Side-chain replacements in a nanobody against a Pseudomonas citronellolis DUF2247 protein

The target was a DUF2247 family protein from Pseudomonas citronellolis, or possibly one domain of it.

Target sequence: MVLDGGFCFSEAPWLGWGDIAYGLEHGFLSPVGVVEYAVEGLSAESPVEEYELACMTGDDASDVRECVGRLAASSAQDIEEAKKSWIFLIFLWVFNNKNKYRDPLGVLRSCMRILIIQSLLLL

Starting nanobody (VHH, 113 residues): QVQLVESGGGLVQPGRSLRLSCAASGYTFGDDLVAWYRQAPGKQRELVASIFFGGFTNYADSVKGRFTISRDNGKNTVYLQMNSLKPEDTAVYYCNVEFLDYWGQGTQVTVSS

Modelled complex:
Amino acid sequence: MVLDGGFCFSEAPWLGWGDIAYGLEHGFLSPVGVVEYAVEGLSAESPVEEYELACMTGDDASDVRECVGRLAASSAQDIEEAKKSWIFLIFLWVFNNKNKYRDPLGVLRSCMRILIIQSLLLL
Amino acid sequence: QVQLVESGGGLVQPGRSLRLSCAASGYTFGDDLVAWYRQAPGKQRELVASIFFGGFTNYADSVKGRFTISRDNGKNTVYLQMNSLKPEDTAVYYCNVEFLDYWGQGTQVTVSS
Repeated sequence: MVLDGGFCFSEAPWLGWGDIAYGLEHGFLSPVGVVEYAVEGLSAESPVEEYELACMTGDDASDVRECVGRLAASSAQDIEEAKKSWIFLIFLWVFNNKNKYRDPLGVLRSCMRILIIQSLLLL
Repeated sequence: QVQLVESGGGLVQPGRSLRLSCAASGYTFGDDLVAWYRQAPGKQRELVASIFFGGFTNYADSVKGRFTISRDNGKNTVYLQMNSLKPEDTAVYYCNVEFLDYWGQGTQVTVSS
């Protein structure tokens, strides 16, 4: 299940590079999707490495993975927060793209169950 | 109480095949993300393969075309078929329900002549 990078930026622009690295590793984003995310996030305050990533093509998969790894290593990372972010993104993606999936309501129910369990067990 | 039990590991020669099983008790595999991880001595644990809702699968580049993850809902079991095994596949293999952080104890796979 591969989400669009533009969608990930639009719905969750606060994601850190550790979250993006998690999604790339698990196949929720392609290298092309990561480049799209980087393009959407560029600003005058962006570091040079983010500009370098945004100039890559999806055909540079190993270069994209290496660049994301360096960006992720320079920031704090919380795996549990990454998991929560990706469950939300998967939920929203399936909700907006129901016709691409055989049983979209099944996926949506599972995402909600996981989010509820994770939230309640911490209290 | 949720338990995941991996089985099917062992010592095999290069080029041979193994099938790992992950059986769940106290938990029914459904639309969850189930993953196989492995950890070789002195290395970090790495994602090998995952299976998600609707049979969507993902593989590490090092195992693509050789390994196949599958699910049998009738047996409440997830499998990892490992073909064309190489010495670099030697590791402890772990089954995981990714989003709920349930882990098995692991099964040793050793590929050596």

Numbering is sequential along each chain and follows no antibody scheme. All structures and binding outcomes here were computed, and none was measured.

The starting design sat against the target mainly through CDR2 and CDR3. In CDR2, Phe52 lay against target Met1 and Ile90, Phe53 against Asp103 and Val107, and Phe56 against Met1 and Tyr101, while Asn58 hydrogen-bonded to the backbone of target Glu25. In CDR3, Phe99 nestled among target Phe28, Lys83, Ile87 and Ile114, and Leu100 met Ile114 and Ile117. Binder Glu98 hydrogen-bonded to target Tyr22 and His26, and binder Asp101 formed a salt bridge with Lys83 close to Glu80. Framework residues Tyr37 and Leu47 also reached target His26. This design was the first baseline, meaning the best so far, on which each candidate was built and against which it was judged.

Candidate 1. Changing leucine 33 to alanine and phenylalanine 53 to leucine made the modelled interaction much weaker. Leu33, in CDR1, had only grazed target His26 and Phe28, whereas Phe53 had rested on Asp103 and Val107. The variant could not be placed reliably on the target. Both side chains shrank, so lost packing was a plausible cause, though neither could be blamed alone.

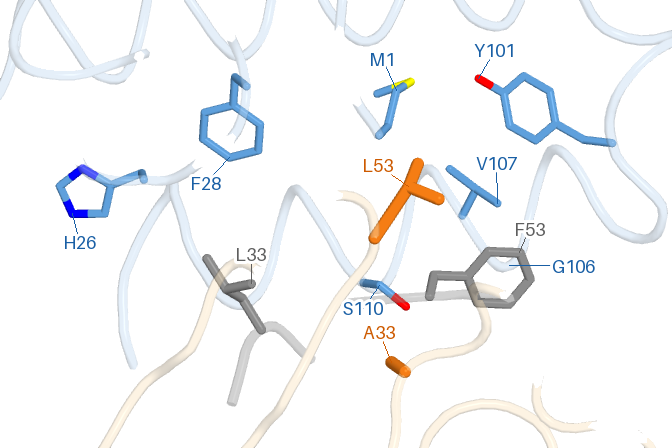
Leucine 33 to alanine and phenylalanine 53 to leucine near target His26, Phe28 and Val107, with old side chains gray, new ones orange and target residues blue. In every panel, a dashed line is a polar contact in that particular model; a bond that most other predictions lack is treated as absent in the text.

Candidate 2. With glycine 54 to aspartate and aspartate 101 to serine, the modelled interaction got stronger. Ser101 hydrogen-bonded to both target Glu80 and Lys83, suggesting that a neutral hydroxyl suited this mixed-charge pair better than an acid that one of them repelled. Asp54 brushed target Met1, Tyr101 and Val107, where glycine had made no lasting contact, and binder Asp31 gained a salt bridge to target Arg113. The replacements shared the credit, and both entered the baseline.

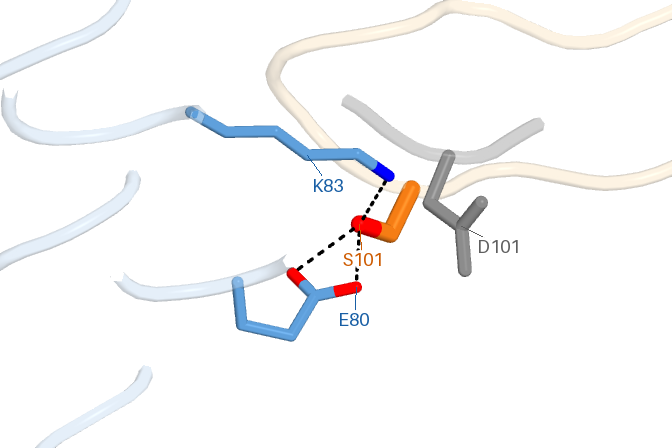
Aspartate 101 to serine beside target Glu80 and Lys83.

Candidate 3. Aspartate 54 to serine, together with phenylalanine 56 to tryptophan, was computed to be strongly unfavorable. Ser54 gave up the aspartate's light contacts. Trp56 kept target Met1 and Gly27, which Phe56 touched in this baseline, but exchanged Val2 for Phe28. Binder Asn58 lost its hold on target Glu25 and His26, and Glu98 its packing against Tyr22. The larger ring may have disturbed these neighbors, although its effect was not isolated.

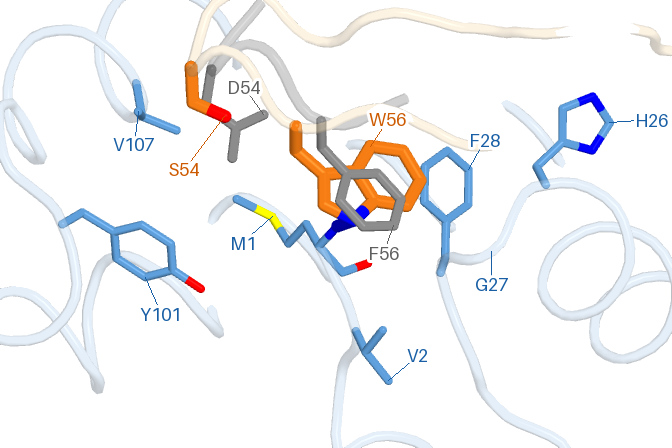
Aspartate 54 to serine and phenylalanine 56 to tryptophan, with target Met1, Val2, Gly27 and Phe28.

Candidate 4. Replacing aspartate 31 with leucine and phenylalanine 53 with tryptophan weakened the modelled interaction sharply. No dependable binding arrangement emerged. Leucine could not reproduce the salt bridge to target Arg113, and tryptophan may have fitted poorly where Phe53 lay against target Val107 and Ser110.

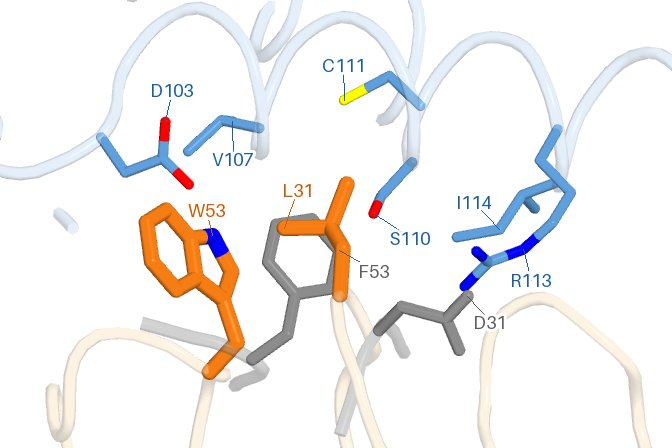
Aspartate 31 to leucine and phenylalanine 53 to tryptophan near target Val107, Ser110 and Arg113.

Candidate 5. Phenylalanine 52 to isoleucine and glutamate 98 to threonine were computed to be highly unfavorable as a pair. Phe52 had covered target Met1, Phe28 and Ile90, and Glu98 had hydrogen-bonded to Tyr22 and His26. The variant's position was uncertain, but isoleucine offers less flat surface than a ring, and threonine was probably too short to reach the glutamate's partners.

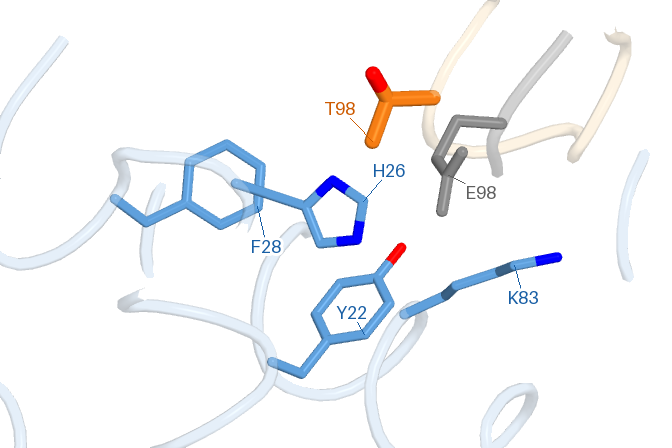
Glutamate 98 to threonine, with target Tyr22, His26, Phe28 and Lys83.

Candidate 6. After the single replacement of tyrosine 102 with histidine, the modelled interaction was far weaker. This CDR3 tyrosine had no persistent contact with the target, yet the variant could not be docked with confidence. The contacts did not explain the result; an effect on the loop's shape was one possibility.

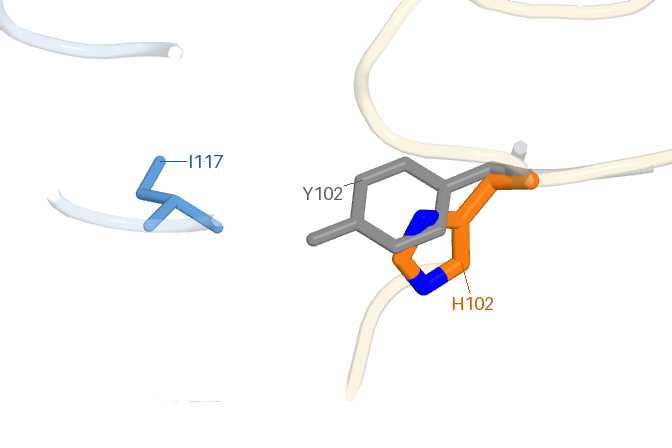
Tyrosine 102 to histidine, overlaid on the baseline pose, with target Ile117.

Candidate 7. Changing leucine 33 to isoleucine strengthened the modelled interaction. The contact stayed light, moving from target His26 and Phe28 to Phe28 and Ile90. Binder Asp31 left target Arg113 and settled against Gly106 and Val107, near the like-charged Asp103. Binder Tyr37 lost its hydrogen bond to His26, and Phe52 its contact with Ile90. With gains and losses this mixed, the cause was unclear, though earlier branching of the side chain may have improved how CDR1 sat. Ile33 was carried into the baseline.

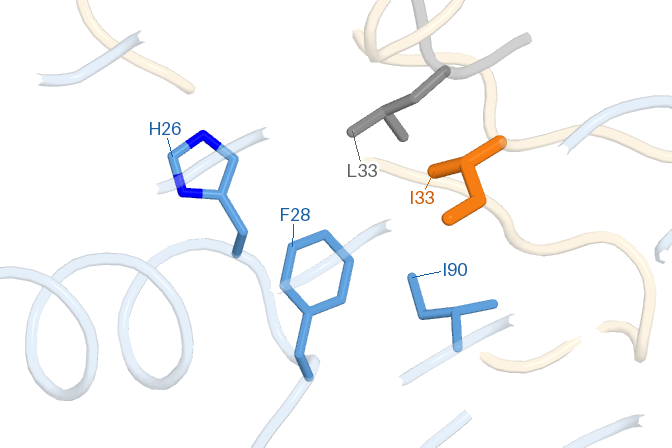
Leucine 33 to isoleucine beside target His26, Phe28 and Ile90.

Candidate 8. Aspartate 31 to phenylalanine, combined with aspartate 54 to isoleucine, left the modelled interaction much weaker. Asp31 had lain along target Asp103, Gly106 and Val107, with a backbone hydrogen bond to Ser110, and Asp54 had come to rest on Met1 and Tyr101. The variant found no convincing placement. Removing a possible repulsion from Asp103 was not enough, perhaps because these sites suited compact polar groups.

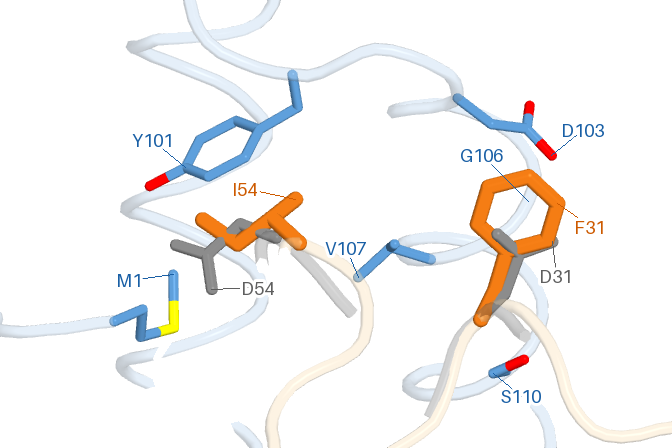
Aspartate 31 to phenylalanine and aspartate 54 to isoleucine, overlaid on the baseline pose, with target Met1, Tyr101, Asp103 and Val107.

Candidate 9. Phenylalanine 52 to tyrosine and phenylalanine 99 to tyrosine together were computed to be very unfavorable. Phe52 had contacted target Met1, Gly27 and Phe28, while Phe99 was surrounded by Phe28, Lys83, Ile87, Ile90 and Ile114. The complex was no longer predicted reliably. A hydroxyl needs room and a hydrogen-bond partner, and either of these largely nonpolar sites may have lacked them.

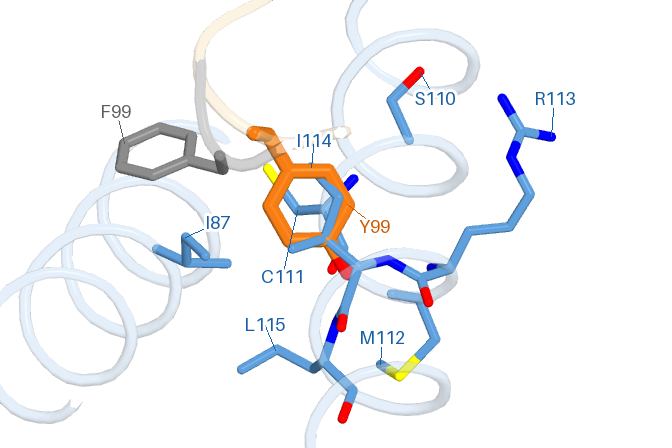
Phenylalanine 99 to tyrosine, overlaid on the baseline pose, with target Ile87, Cys111 and Ile114.

Candidate 10. Serine 50 to alanine, on its own, made the modelled interaction far weaker. Ser50, in CDR2, had only skimmed target His26, so its contacts did not account for the binder losing a well-defined position. The hydroxyl might have supported the nanobody's local structure.

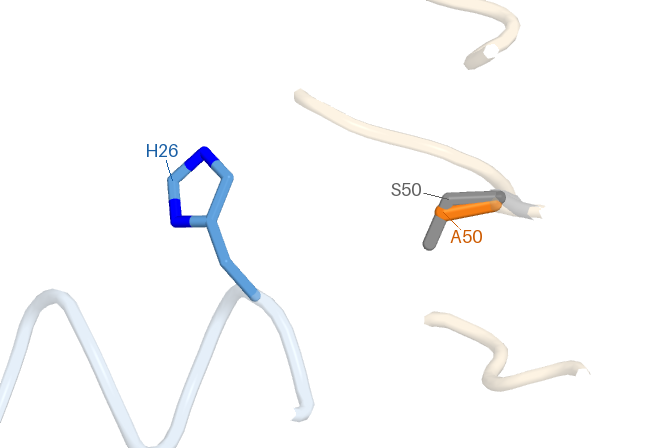
Serine 50 to alanine, overlaid on the baseline pose, near target His26.

Candidate 11. When glutamate 98 went to histidine and phenylalanine 99 to methionine, the modelled interaction weakened greatly. The variant's placement was unresolved. In this baseline Glu98 made only glancing contact with target His26 and Ile114, so Phe99 had more packing to lose. Flexible methionine may have filled its hydrophobic pocket less well than a rigid ring, though the histidine could also have contributed.

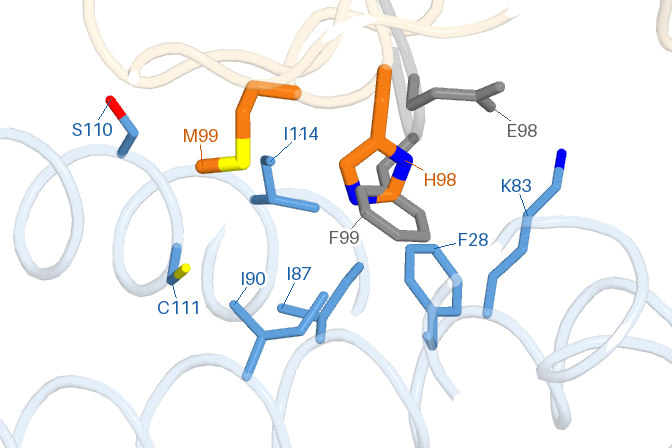
Glutamate 98 to histidine and phenylalanine 99 to methionine, overlaid on the baseline pose, with target Phe28, Ile87, Ile90 and Ile114.

Candidate 12. The pairing of phenylalanine 99 to tryptophan with leucine 100 to isoleucine was computed to be strongly unfavorable. No trustworthy complex resulted. Tryptophan may have been too large for the space among target Phe28, Ile87 and Ile90, or isoleucine may have spoiled the contact that Leu100 had made with target Ile114.

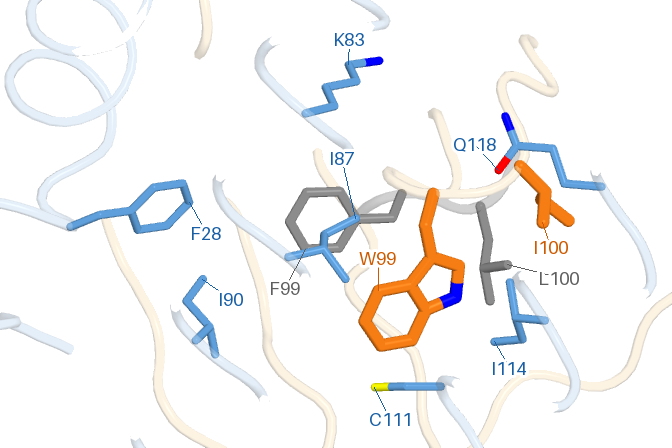
Phenylalanine 99 to tryptophan and leucine 100 to isoleucine, with target Phe28, Ile87, Ile90 and Ile114.

Candidate 13. With phenylalanine 52 to isoleucine and asparagine 58 to aspartate, the modelled interaction got much weaker. The binder shifted, and Ile52 kept target Met1 but lost Gly27 and Phe28. Asp58 hydrogen-bonded to the backbone of target Met1 instead of Glu25, possibly because a carboxylate cannot donate a hydrogen bond as an amide can. Binder Asp31 left target Gly106 and Val107. New hydrogen bonds from binder Tyr37 and Glu98 to His26, and contact between Phe99 and target Trp86, did not compensate.

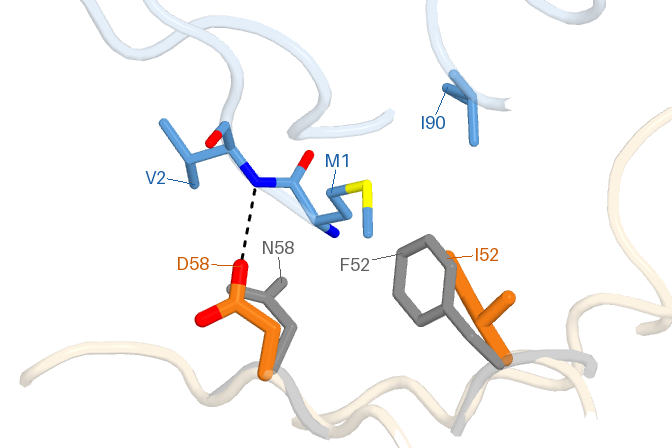
Phenylalanine 52 to isoleucine and asparagine 58 to aspartate, with the old binder overlaid on the new pose, near target Met1, Val2 and Ile90.

Candidate 14. Glutamate 98 to histidine, this time with phenylalanine 99 to glutamine, was computed to be highly unfavorable. The binder's location on the target was again uncertain. A polar amide was probably a poor substitute for the ring among the target's isoleucines, but His98 was also present in candidate 11 and could not be ruled out.

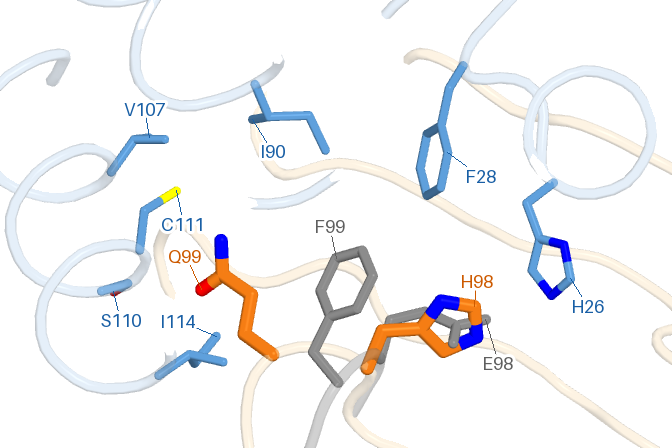
Glutamate 98 to histidine and phenylalanine 99 to glutamine, overlaid on the baseline pose, with target His26, Phe28, Ile90 and Ile114.

Candidate 15. Aspartate 54 to valine plus phenylalanine 99 to tyrosine gave a far weaker modelled interaction. The prediction did not settle on a credible arrangement. Valine removed the charge beside target Met1 and Tyr101, and tyrosine added a hydroxyl at the hydrophobic pocket. Both echoed changes in candidates 8 and 9, leaving either as a possible cause.

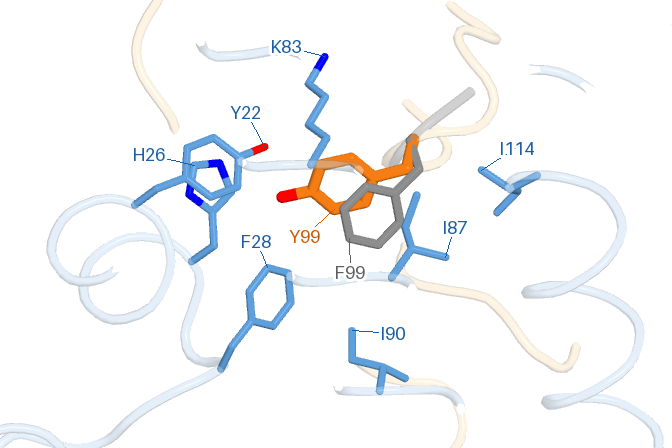
Phenylalanine 99 to tyrosine, overlaid on the baseline pose, with target Phe28, Lys83, Ile87, Ile90 and Ile114.

Candidate 16. Replacing asparagine 58 with proline weakened the modelled interaction by a large margin. Asn58 had hydrogen-bonded to the backbone of target Glu25 and leaned on Gly27, whereas proline made no consistent contact. The binder moved, and Phe52 and Phe56 both lost Gly27, while binder Lys64 drew away from the like-charged target Arg65. As with Asp58, the result suggested that the amide helped hold CDR2 in place, although proline may also have strained the backbone.

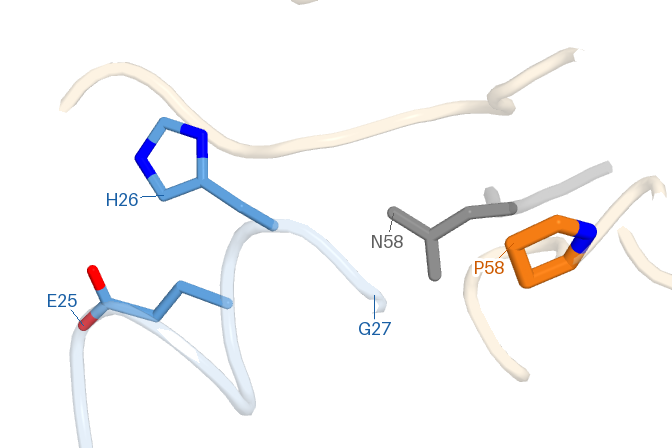
Asparagine 58 to proline beside target Glu25, His26 and Gly27.

The best design overall was candidate 7, carrying leucine 33 to isoleucine, glycine 54 to aspartate and aspartate 101 to serine. Its modelled interaction was far stronger than that of the start, and its interface was predicted with confidence.

Final sequence: QVQLVESGGGLVQPGRSLRLSCAASGYTFGDDIVAWYRQAPGKQRELVASIFFDGFTNYADSVKGRFTISRDNGKNTVYLQMNSLKPEDTAVYYCNVEFLSYWGQGTQVTVSS

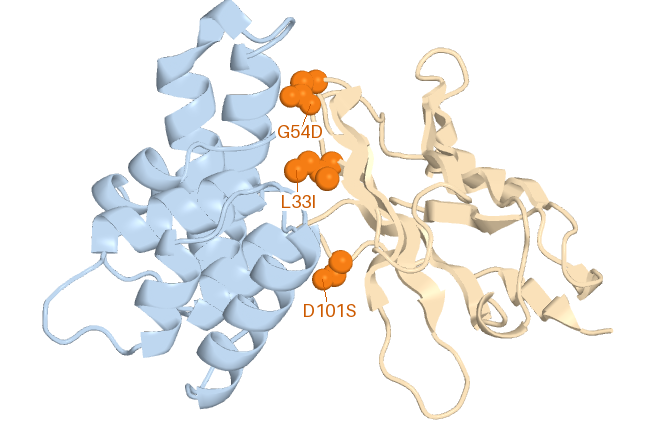
The whole final complex, with the target pale blue, the binder pale orange and the side chains that differ from the start as orange spheres.

Against this target, the predictions favored phenylalanines on two neighboring, largely hydrophobic surfaces. Binder Phe99 filled the pocket of target Phe28, Lys83, Ile87, Ile90 and Ile114, flanked by Leu100. Binder Phe52, Phe53 and Phe56 gathered around target Met1, with Phe52 and Phe56 reaching Gly27, and Phe53 extending to Ile90, Val94, Tyr101 and Val107. Every candidate that altered one of these rings was computed to be unfavorable, though always with a second replacement present.

Around that core, the predictions favored an amide at binder position 58 for the target's Glu25 backbone, and isoleucine over leucine at 33. With evidence only from paired changes, they also favored aspartates at 31 and 54, glutamate at 98, and a small neutral hydroxyl at 101 near target Glu80 and Lys83. In the framework, Leu47 rested on target Glu25 and His26, and Asp61 formed a salt bridge with Arg65, but neither was varied. The predictions argued against resizing the rings or making them polar, putting hydrophobic groups at 31 or 54, and treating Ser50 or Tyr102 as free to change because they made little or no contact.